# Fitting a nanobody to a cyanobacterial Rieske domain

A histidine sits in a loop at one edge of this binding site, right beside a cysteine. It belongs to the target, a cyanobacterial Rieske (2Fe-2S) domain-containing protein, from a family that holds its iron-sulfur cluster with those two kinds of residue. Our binder is a nanobody of 117 residues. Nothing here has been tested at the bench: all structures and outcomes are computed.

The target sequence: MRRRTFLSWAGFGWMMSRIPAALTAFLAACTGQQRSATGLETVGTIADLDAKGILQTESPAPILVIRNPTDPKTLIAVNSTCTHQGCLVAWNAERKSFVCPCHGAAYAADGSVQKEPATKALTTYPVQVDGQNVQVKLG

The starting nanobody: QVQLVESGGGLVQAGGSLRLSCAASGITFSEYYMAWYRQDPGKQRALVARIGRSGGTKYDDSVKGRFTISRDNAKNTVHLQMNSLKPEDTAVYYCNALLLIDAEAYWGQGTQVTVSS

Folding the sequences together gives this model.
Amino acid sequence: MRRRTFLSWAGFGWMMSRIPAALTAFLAACTGQQRSATGLETVGTIADLDAKGILQTESPAPILVIRNPTDPKTLIAVNSTCTHQGCLVAWNAERKSFVCPCHGAAYAADGSVQKEPATKALTTYPVQVDGQNVQVKLG
Amino acid sequence: QVQLVESGGGLVQAGGSLRLSCAASGITFSEYYMAWYRQDPGKQRALVARIGRSGGTKYDDSVKGRFTISRDNAKNTVHLQMNSLKPEDTAVYYCNALLLIDAEAYWGQGTQVTVSS
């Protein structure tokens, strides 16, 4: 009786493993389906971009999207990780630059370095508009 | 008027713990990235830990597994739980708030952490 009770408890643990495995398979299938064939990630809408001045994400990567200040029909997407020591940059629309609060690095709208201590440009991503959605190609 | 007020610093023995707190006012707290920085004498400020609007965290490698950053948007506070403290953790610690639009950044006054051997 105790061995069968222990086996039932072990079988219960195995059934919980199957249930989590089924949930794990569902989560894995969701993550696999999240990887579209195009690698496009929707980061927001044109309406939000125009209302807020930026679009931003934290996952799967820290991304900022702006309208190009010298050609507003063109959108720009950058990785917002400062290339000096990995702080986040922020967009300053008045200065038309990405600025890092840690050590004063600055970048042009195209991600190119404007001010030390940064020596490398921000990573940029292709960006497109599909209907109202702003999409960034990661990878 | 924006204010960031740090507390919880002090003197502690090696191996001990401290909990830093930063209370924010004058901002829409939930919209800001919050962070703790440290500054050693004669050096530039360095990131210790950051917490995003959605709760995503980043840690300096030297503190991973020992320090934990957290935020409470209802109380407008960010915390740094500092465990297993070492003499090398001795520094002034600063609270930082960053808004990604308009590049608004604010700093606290700093709180001294001293870890004796």

Numbering runs sequentially along each chain, with no antibody scheme. Residues belong to the binder unless marked as the target's.

At the start, the nanobody's framework meets that histidine, target His103, along with target Cys87 and Cys102. Among its binding loops, CDR1 and CDR2 face target Glu58 and Leu88, while CDR3 lies along the strand carrying target Ala90 and Trp91. A script picks the substitutions, and each candidate is built on the running best and compared with it.

## 1. With L100Q and I101V, does the binder hold the target any differently?

In CDR3, Leu100 rests against target Gln56, Leu64 and Ala90, and its backbone hydrogen-bonds to that of target Trp91. Ile101 touches target Gly53 and Ile54.

Yes, it is predicted to hold on better, and both substitutions carry forward. Gln100 keeps the backbone bond and the packing on target Leu64 and Ala90, adding hydrogen bonds to target Gln56, Ser80 and the Val89 backbone. Val101 retains target Ile54. The amide probably suits this partly polar pocket better than leucine, though neither change is tested alone.

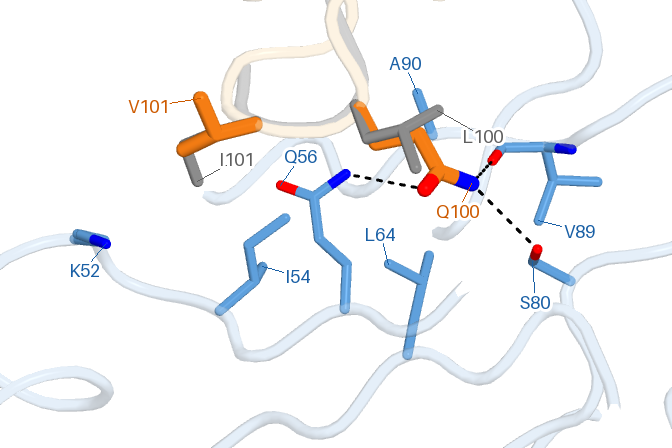
L100Q and I101V near target Ile54, Gln56, Ser80 and Val89, with old side chains gray, new ones orange and target residues blue. In every panel, a dashed line is a polar contact in that particular model; some don't hold up in repeat predictions, and the text doesn't count them.

## 2. How should Q100L, V101A, D102N and E104L rank against the running best?

Gln100 makes those new hydrogen bonds, and Val101 touches target Ile54. Farther along CDR3, Asp102 grazes target Trp91, while Glu104 has no lasting contact.

Below it, by prediction. Leu100 packs as it originally did but cannot make glutamine's side-chain bonds, which is the likeliest cost. The other positions keep much the same contacts.

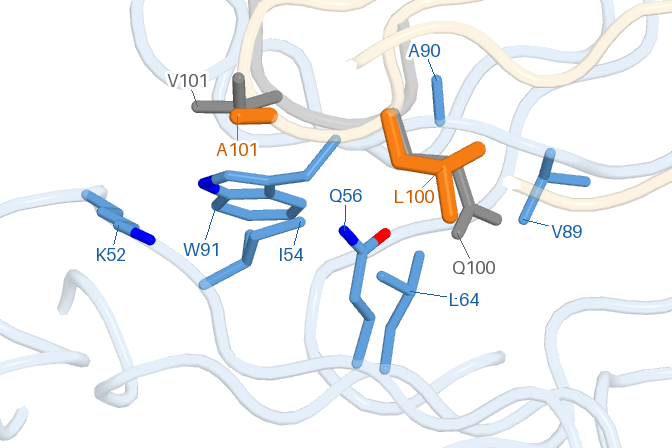
Q100L and V101A beside target Ile54, Gln56, Leu64 and Val89.

## 3. Are R53M, S54G, L98D and D102L deleterious to binding?

In CDR2, Arg53 hydrogen-bonds to target Gln56, and the backbones of Arg53 and Ser54 bond to target Glu58. Leu98 leans on target Leu88, and Asp102 brushes target Trp91.

Yes, severely so in the prediction, which finds no reliable placement for the binder. Losing arginine's hydrogen bond and putting a charge against a leucine are both plausible causes.

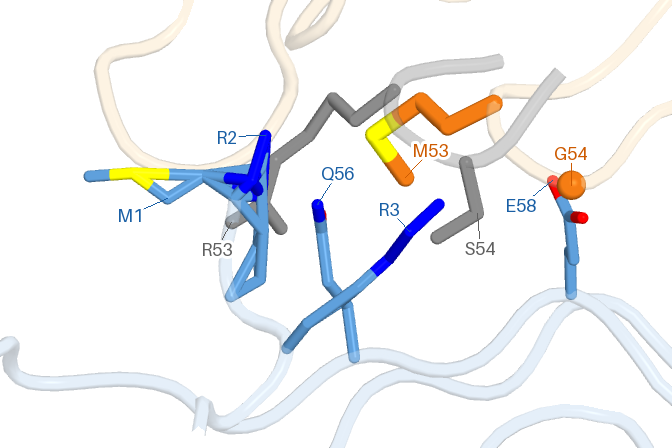
R53M and S54G, with target Gln56, Glu58 and the N-terminal Met1 to Arg3.

## 4. Would G52E and A103D be worth keeping?

Gly52 in CDR2 lies just within reach of target Glu58. Ala103 in CDR3 nestles against target Ala90 and Asn92.

No, predicted binding falls steeply. The complex is too uncertain to read contacts from, but Glu52 might repel target Glu58, and Asp103 might bury a charge where a methyl group fits.

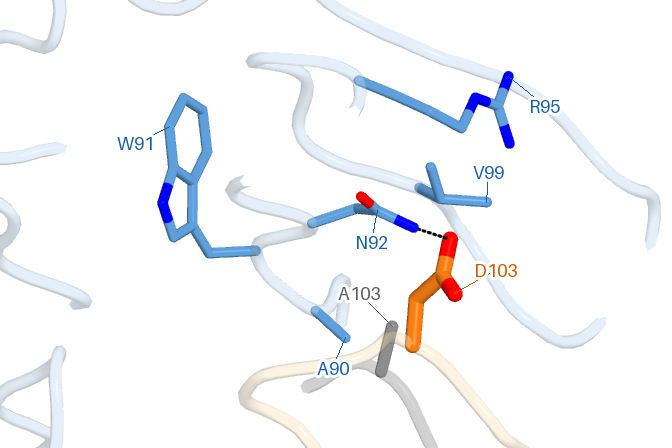
A103D near target Ala90, Trp91, Asn92 and Val99.

## 5. Do L99I and D102E change the binder's hold?

Both CDR3 positions are peripheral: Leu99 skims target Ala90, and Asp102 skims target Trp91.

Yes, the modelled hold weakens. The replacements touch the same residues just as lightly, so the contacts do not explain the loss.

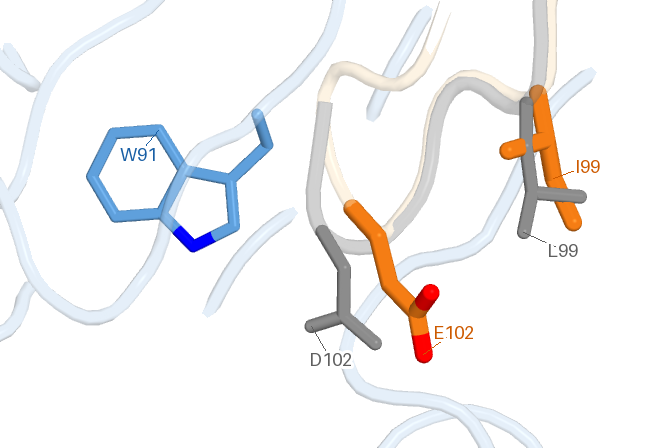
D102E and L99I, shown with target Trp91.

## 6. Where does a candidate with L98I and A103L rank?

Leu98 sits against target Leu88, and Ala103 against target Ala90 and Asn92.

Its predicted rank is far below the running best. Ile98 still meets target Leu88, while Leu103 trades target Asn92 for Val99. Distant contacts shift too: Arg53 gains a salt bridge to target Glu58, and the Arg45 backbone loses its bond to target His103. Extra bulk at 103 may be nudging the whole binder out of position.

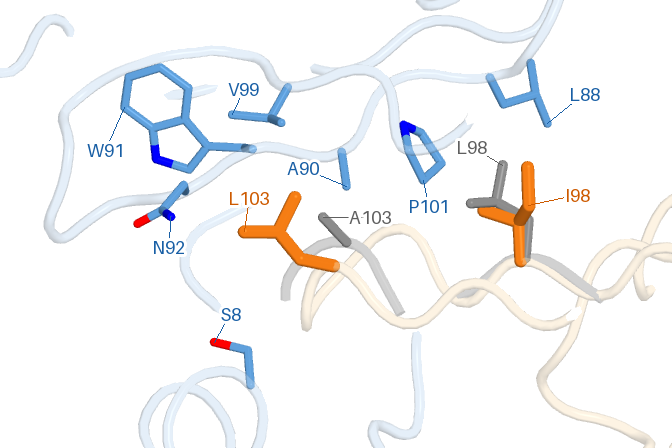
A103L and L98I near target Leu88, Ala90 and Val99, with the old binder laid onto the new pose.

## 7. Do Y33H and L99F harm binding?

Tyr33 in CDR1 packs against target Glu58 and Leu88 and hydrogen-bonds to the backbone of target Thr57. Leu99 makes only glancing contact with target Ala90.

Yes, they are predicted to. His33 keeps the packing but bonds to target Gln56 instead, and Phe99 adds no contact. Gln100 loses its own bond to target Gln56, and Ala103 loses its packing, suggesting that CDR3 is less well seated.

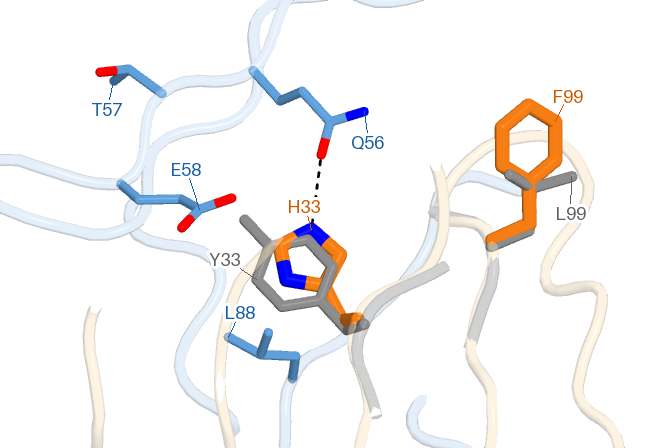
Y33H and L99F with target Gln56, Thr57, Glu58 and Leu88.

## 8. If S54L and G56S were adopted, would they earn their place?

In CDR2, Ser54 bonds to target Glu58 through its backbone, while Gly56 hardly reaches that residue.

Yes, predicted binding improves, and this becomes the running best. Leu54 keeps the backbone bond and adds packing on target Glu58. Ser56 also packs there, bonding through both backbone and hydroxyl. A carboxylate can accept several hydrogen bonds, so surrounding it with donors probably helps.

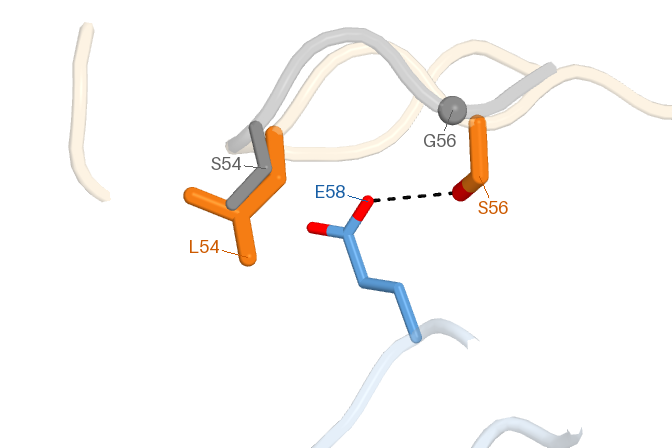
S54L and G56S around target Glu58.

## 9. Swap in Y33I, R50Y, D102N and E104L: is the hold any different?

Tyr33 touches target Glu58 and Leu88. Arg50 in CDR2 also touches target Leu88 and bonds to the backbone of target Gly86. Asp102 now pairs its backbone with that of target Trp91, and Glu104 has no steady partner.

Yes, the binder is expected to hold on better, and all four carry forward. Ile33 and Tyr50 both pack on target Leu88, plausibly giving it more hydrophobic surroundings. Lys58 takes over the bond to target Gly86, and Leu47 reaches target Cys87, although Gln100 lets go of target Ser80.

Asn102 and Leu104 gain no contacts. Both also appear in the losing second candidate, so their own contribution is unclear.

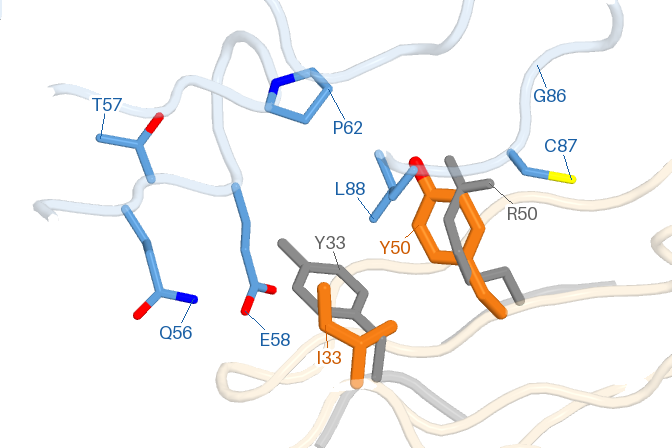
Y33I and R50Y near target Glu58, Gly86, Cys87 and Leu88.

## 10. How do Y50F and S56H compare with the running best?

Tyr50 lies against target Leu88, and Ser56 hydrogen-bonds to target Glu58.

They rank far below it in predicted binding. Phe50 retains the packing, but His56 merely rests on target Glu58 and Ser59, without serine's bonds. Arg53 also loses its bond to target Gln56, and Lys58 its bond to target Gly86. The ring may be too large for position 56, though the missing tyrosine hydroxyl could matter as well.

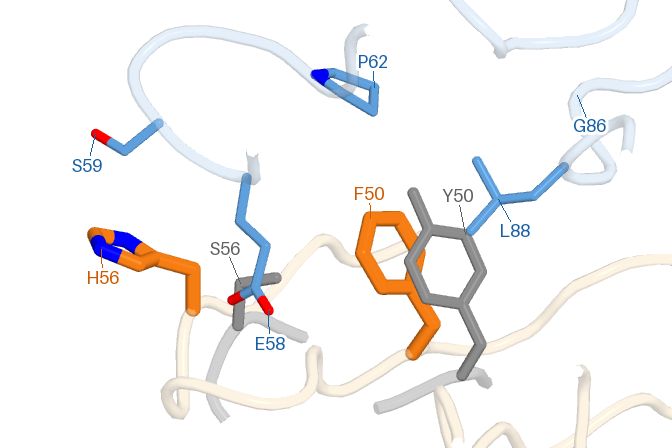
S56H and Y50F near target Glu58, Ser59, Gly86 and Leu88.

## 11. Are I33P and Y50A detrimental?

Ile33 and Tyr50 share a partner, target Leu88.

Yes, predicted binding drops sharply, and no dependable pose emerges. Alanine probably leaves that leucine poorly covered, while proline may distort the CDR1 backbone.

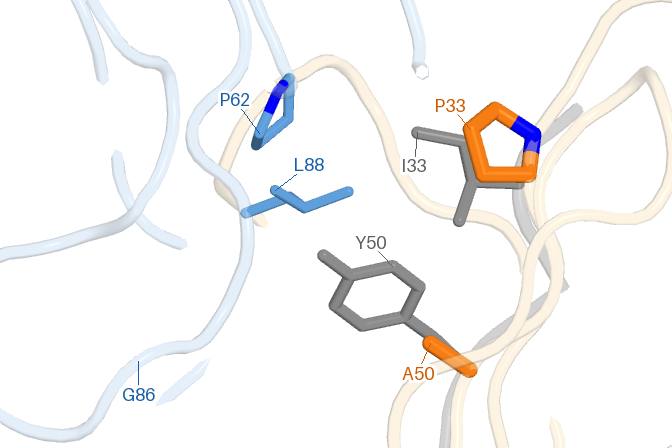
Y50A and I33P near target Gly86 and Leu88, with the variant laid onto the earlier design's pose.

## 12. Is there a case for keeping G52P, L54F, G55N and S56V?

All four sit in CDR2 around target Glu58. Gly52 grazes it, the backbones of Leu54, Gly55 and Ser56 bond to it, and serine adds its hydroxyl.

No, computed binding declines greatly. Phe54 preserves leucine's contacts, but Asn55 loses its bond, Val56 disengages and Pro52 only brushes target Leu88. Arg53, Lys58 and Leu98 lose contacts too. Glycines permit backbone angles that other residues resist, so replacing them may reshape the loop.

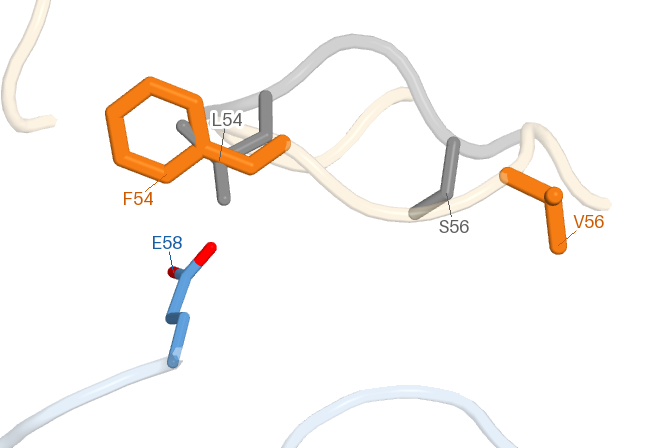
L54F and S56V at target Glu58, with the old binder laid onto the new pose.

## 13. Does the binder grip differently with Y50D and R53Y?

Tyr50 covers target Leu88. Arg53 bonds to target Gln56 and Glu58, but sits near the like charge of target Lys52.

Yes, its predicted grip loosens. Tyr53 removes that charge pairing, keeps the backbone bond to target Glu58 and bonds to the backbone of target Gln56. Asp50, however, scarcely reaches target Leu88, and that lost packing may outweigh any benefit.

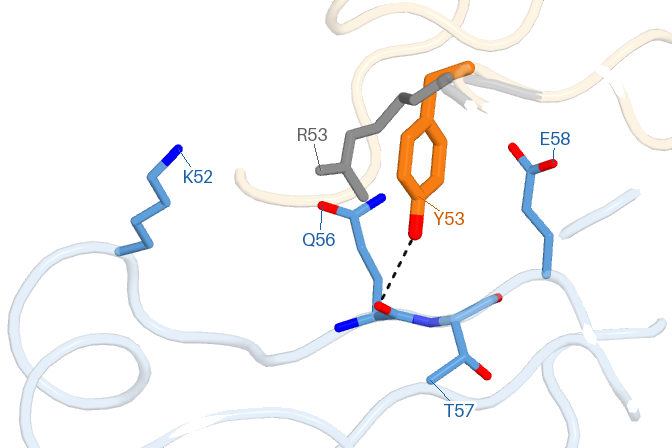
R53Y among target Lys52, Gln56, Thr57 and Glu58.

## 14. Where should L54R and A103S be ranked?

Leu54 packs against target Glu58 and bonds to it through the backbone. Ala103 touches target Ala90 and Asn92 and pairs its backbone with that of target Trp91.

The prediction puts them below the running best. Both replacements keep the same contacts, which leaves the decline unexplained. Arg54 forms no salt bridge with target Glu58, despite the opposite charge.

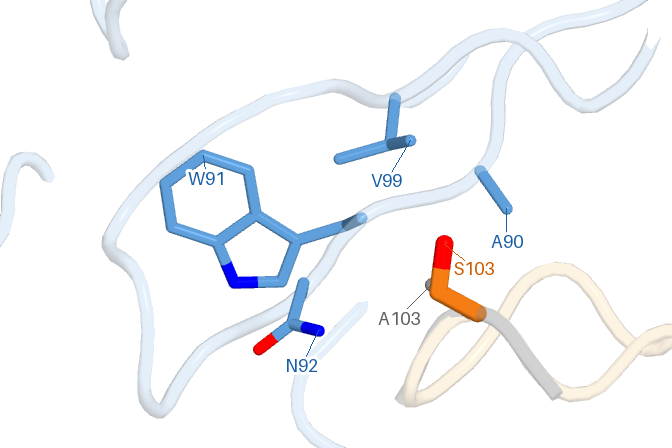
A103S beside target Ala90, Trp91, Asn92 and Val99.

## 15. Do I33L, G52F, L54R and N102D hurt binding?

Ile33 meets target Leu88. Gly52 skims target Glu58, Leu54 lies against it, and Asn102 makes a backbone bond with target Trp91.

Yes, the predicted damage is large. Leu33 and Arg54 keep their predecessors' contacts, and Phe52 adds packing on target Glu58, Pro62 and Leu88. But Asp102 loses the backbone bond, while Leu47 and Lys58 release target Cys87 and Gly86. The new ring may act as a wedge.

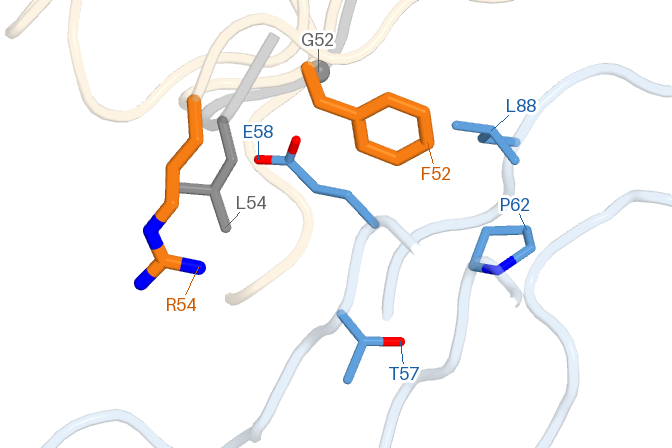
G52F and L54R near target Thr57, Glu58, Pro62 and Leu88.

## 16. Would G52S, S56A, L98Y and A105G be worth adopting?

Gly52 grazes target Glu58, and Ser56 bonds to it. In CDR3, Leu98 spans target Leu88, Ala90 and Pro101, and Ala105 lightly touches that proline.

No, modelled binding declines. Ser52 gains a bond to target Glu58, but Ala56 and Gly105 lose contact, and Tyr98 gives up target Leu88. The framework shifts as well, with Gln44 and Arg45 leaving target His103. The new serine apparently cannot offset these losses.

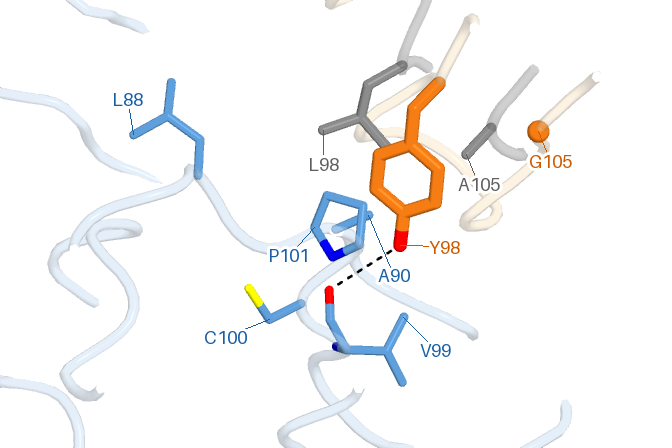
L98Y and A105G near target Leu88, Ala90, Val99 and Pro101.

## What this target wants

The best design overall is the ninth candidate, carrying Y33I, R50Y, S54L, G56S, L100Q, I101V, D102N and E104L. Its modelled interface is confident, and its predicted binding is far better than the start's.

The final sequence: QVQLVESGGGLVQAGGSLRLSCAASGITFSEYIMAWYRQDPGKQRALVAYIGRLGSTKYDDSVKGRFTISRDNAKNTVHLQMNSLKPEDTAVYYCNALLQVNALAYWGQGTQVTVSS

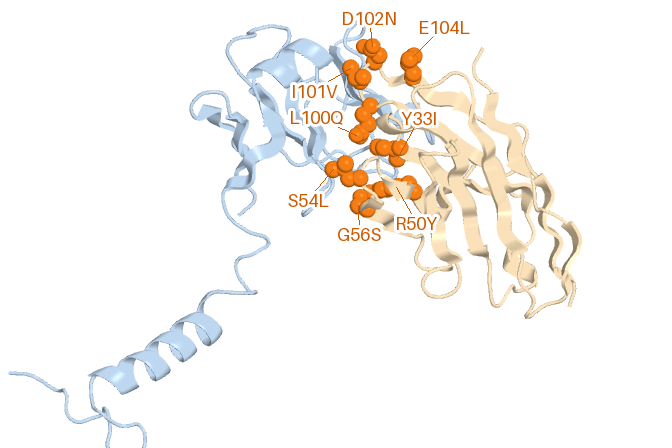
The final complex, with the target pale blue, the binder pale orange and side chains that differ from the start as orange spheres.

Because substitutions come in groups, the lessons for single positions are inferences. The predictions favor hydrogen-bond donors around target Glu58: the backbone of residues 53 to 56, plus a small hydroxyl side chain at 56, with leucine packing alongside at 54. For target Leu88, they favor hydrophobic cover from Ile33, Tyr50 and Leu98.

In CDR3, they favor an amide at 100 that reaches target Gln56 and the Val89 backbone, a compact hydrophobic residue at 101 against target Ile54, and alanine at 103, with backbone pairing to target Trp91. The best design also retains framework contacts with target Cys87, Cys102 and His103, Arg53's bond to target Gln56, and a salt bridge from Glu31 to target Lys52.

The predictions argue against acidic residues facing target Leu88 and against shrinking Tyr50. Every candidate that replaces Gly52, Ser56 or Ala103 also fares worse in the models, even when it gains new contacts.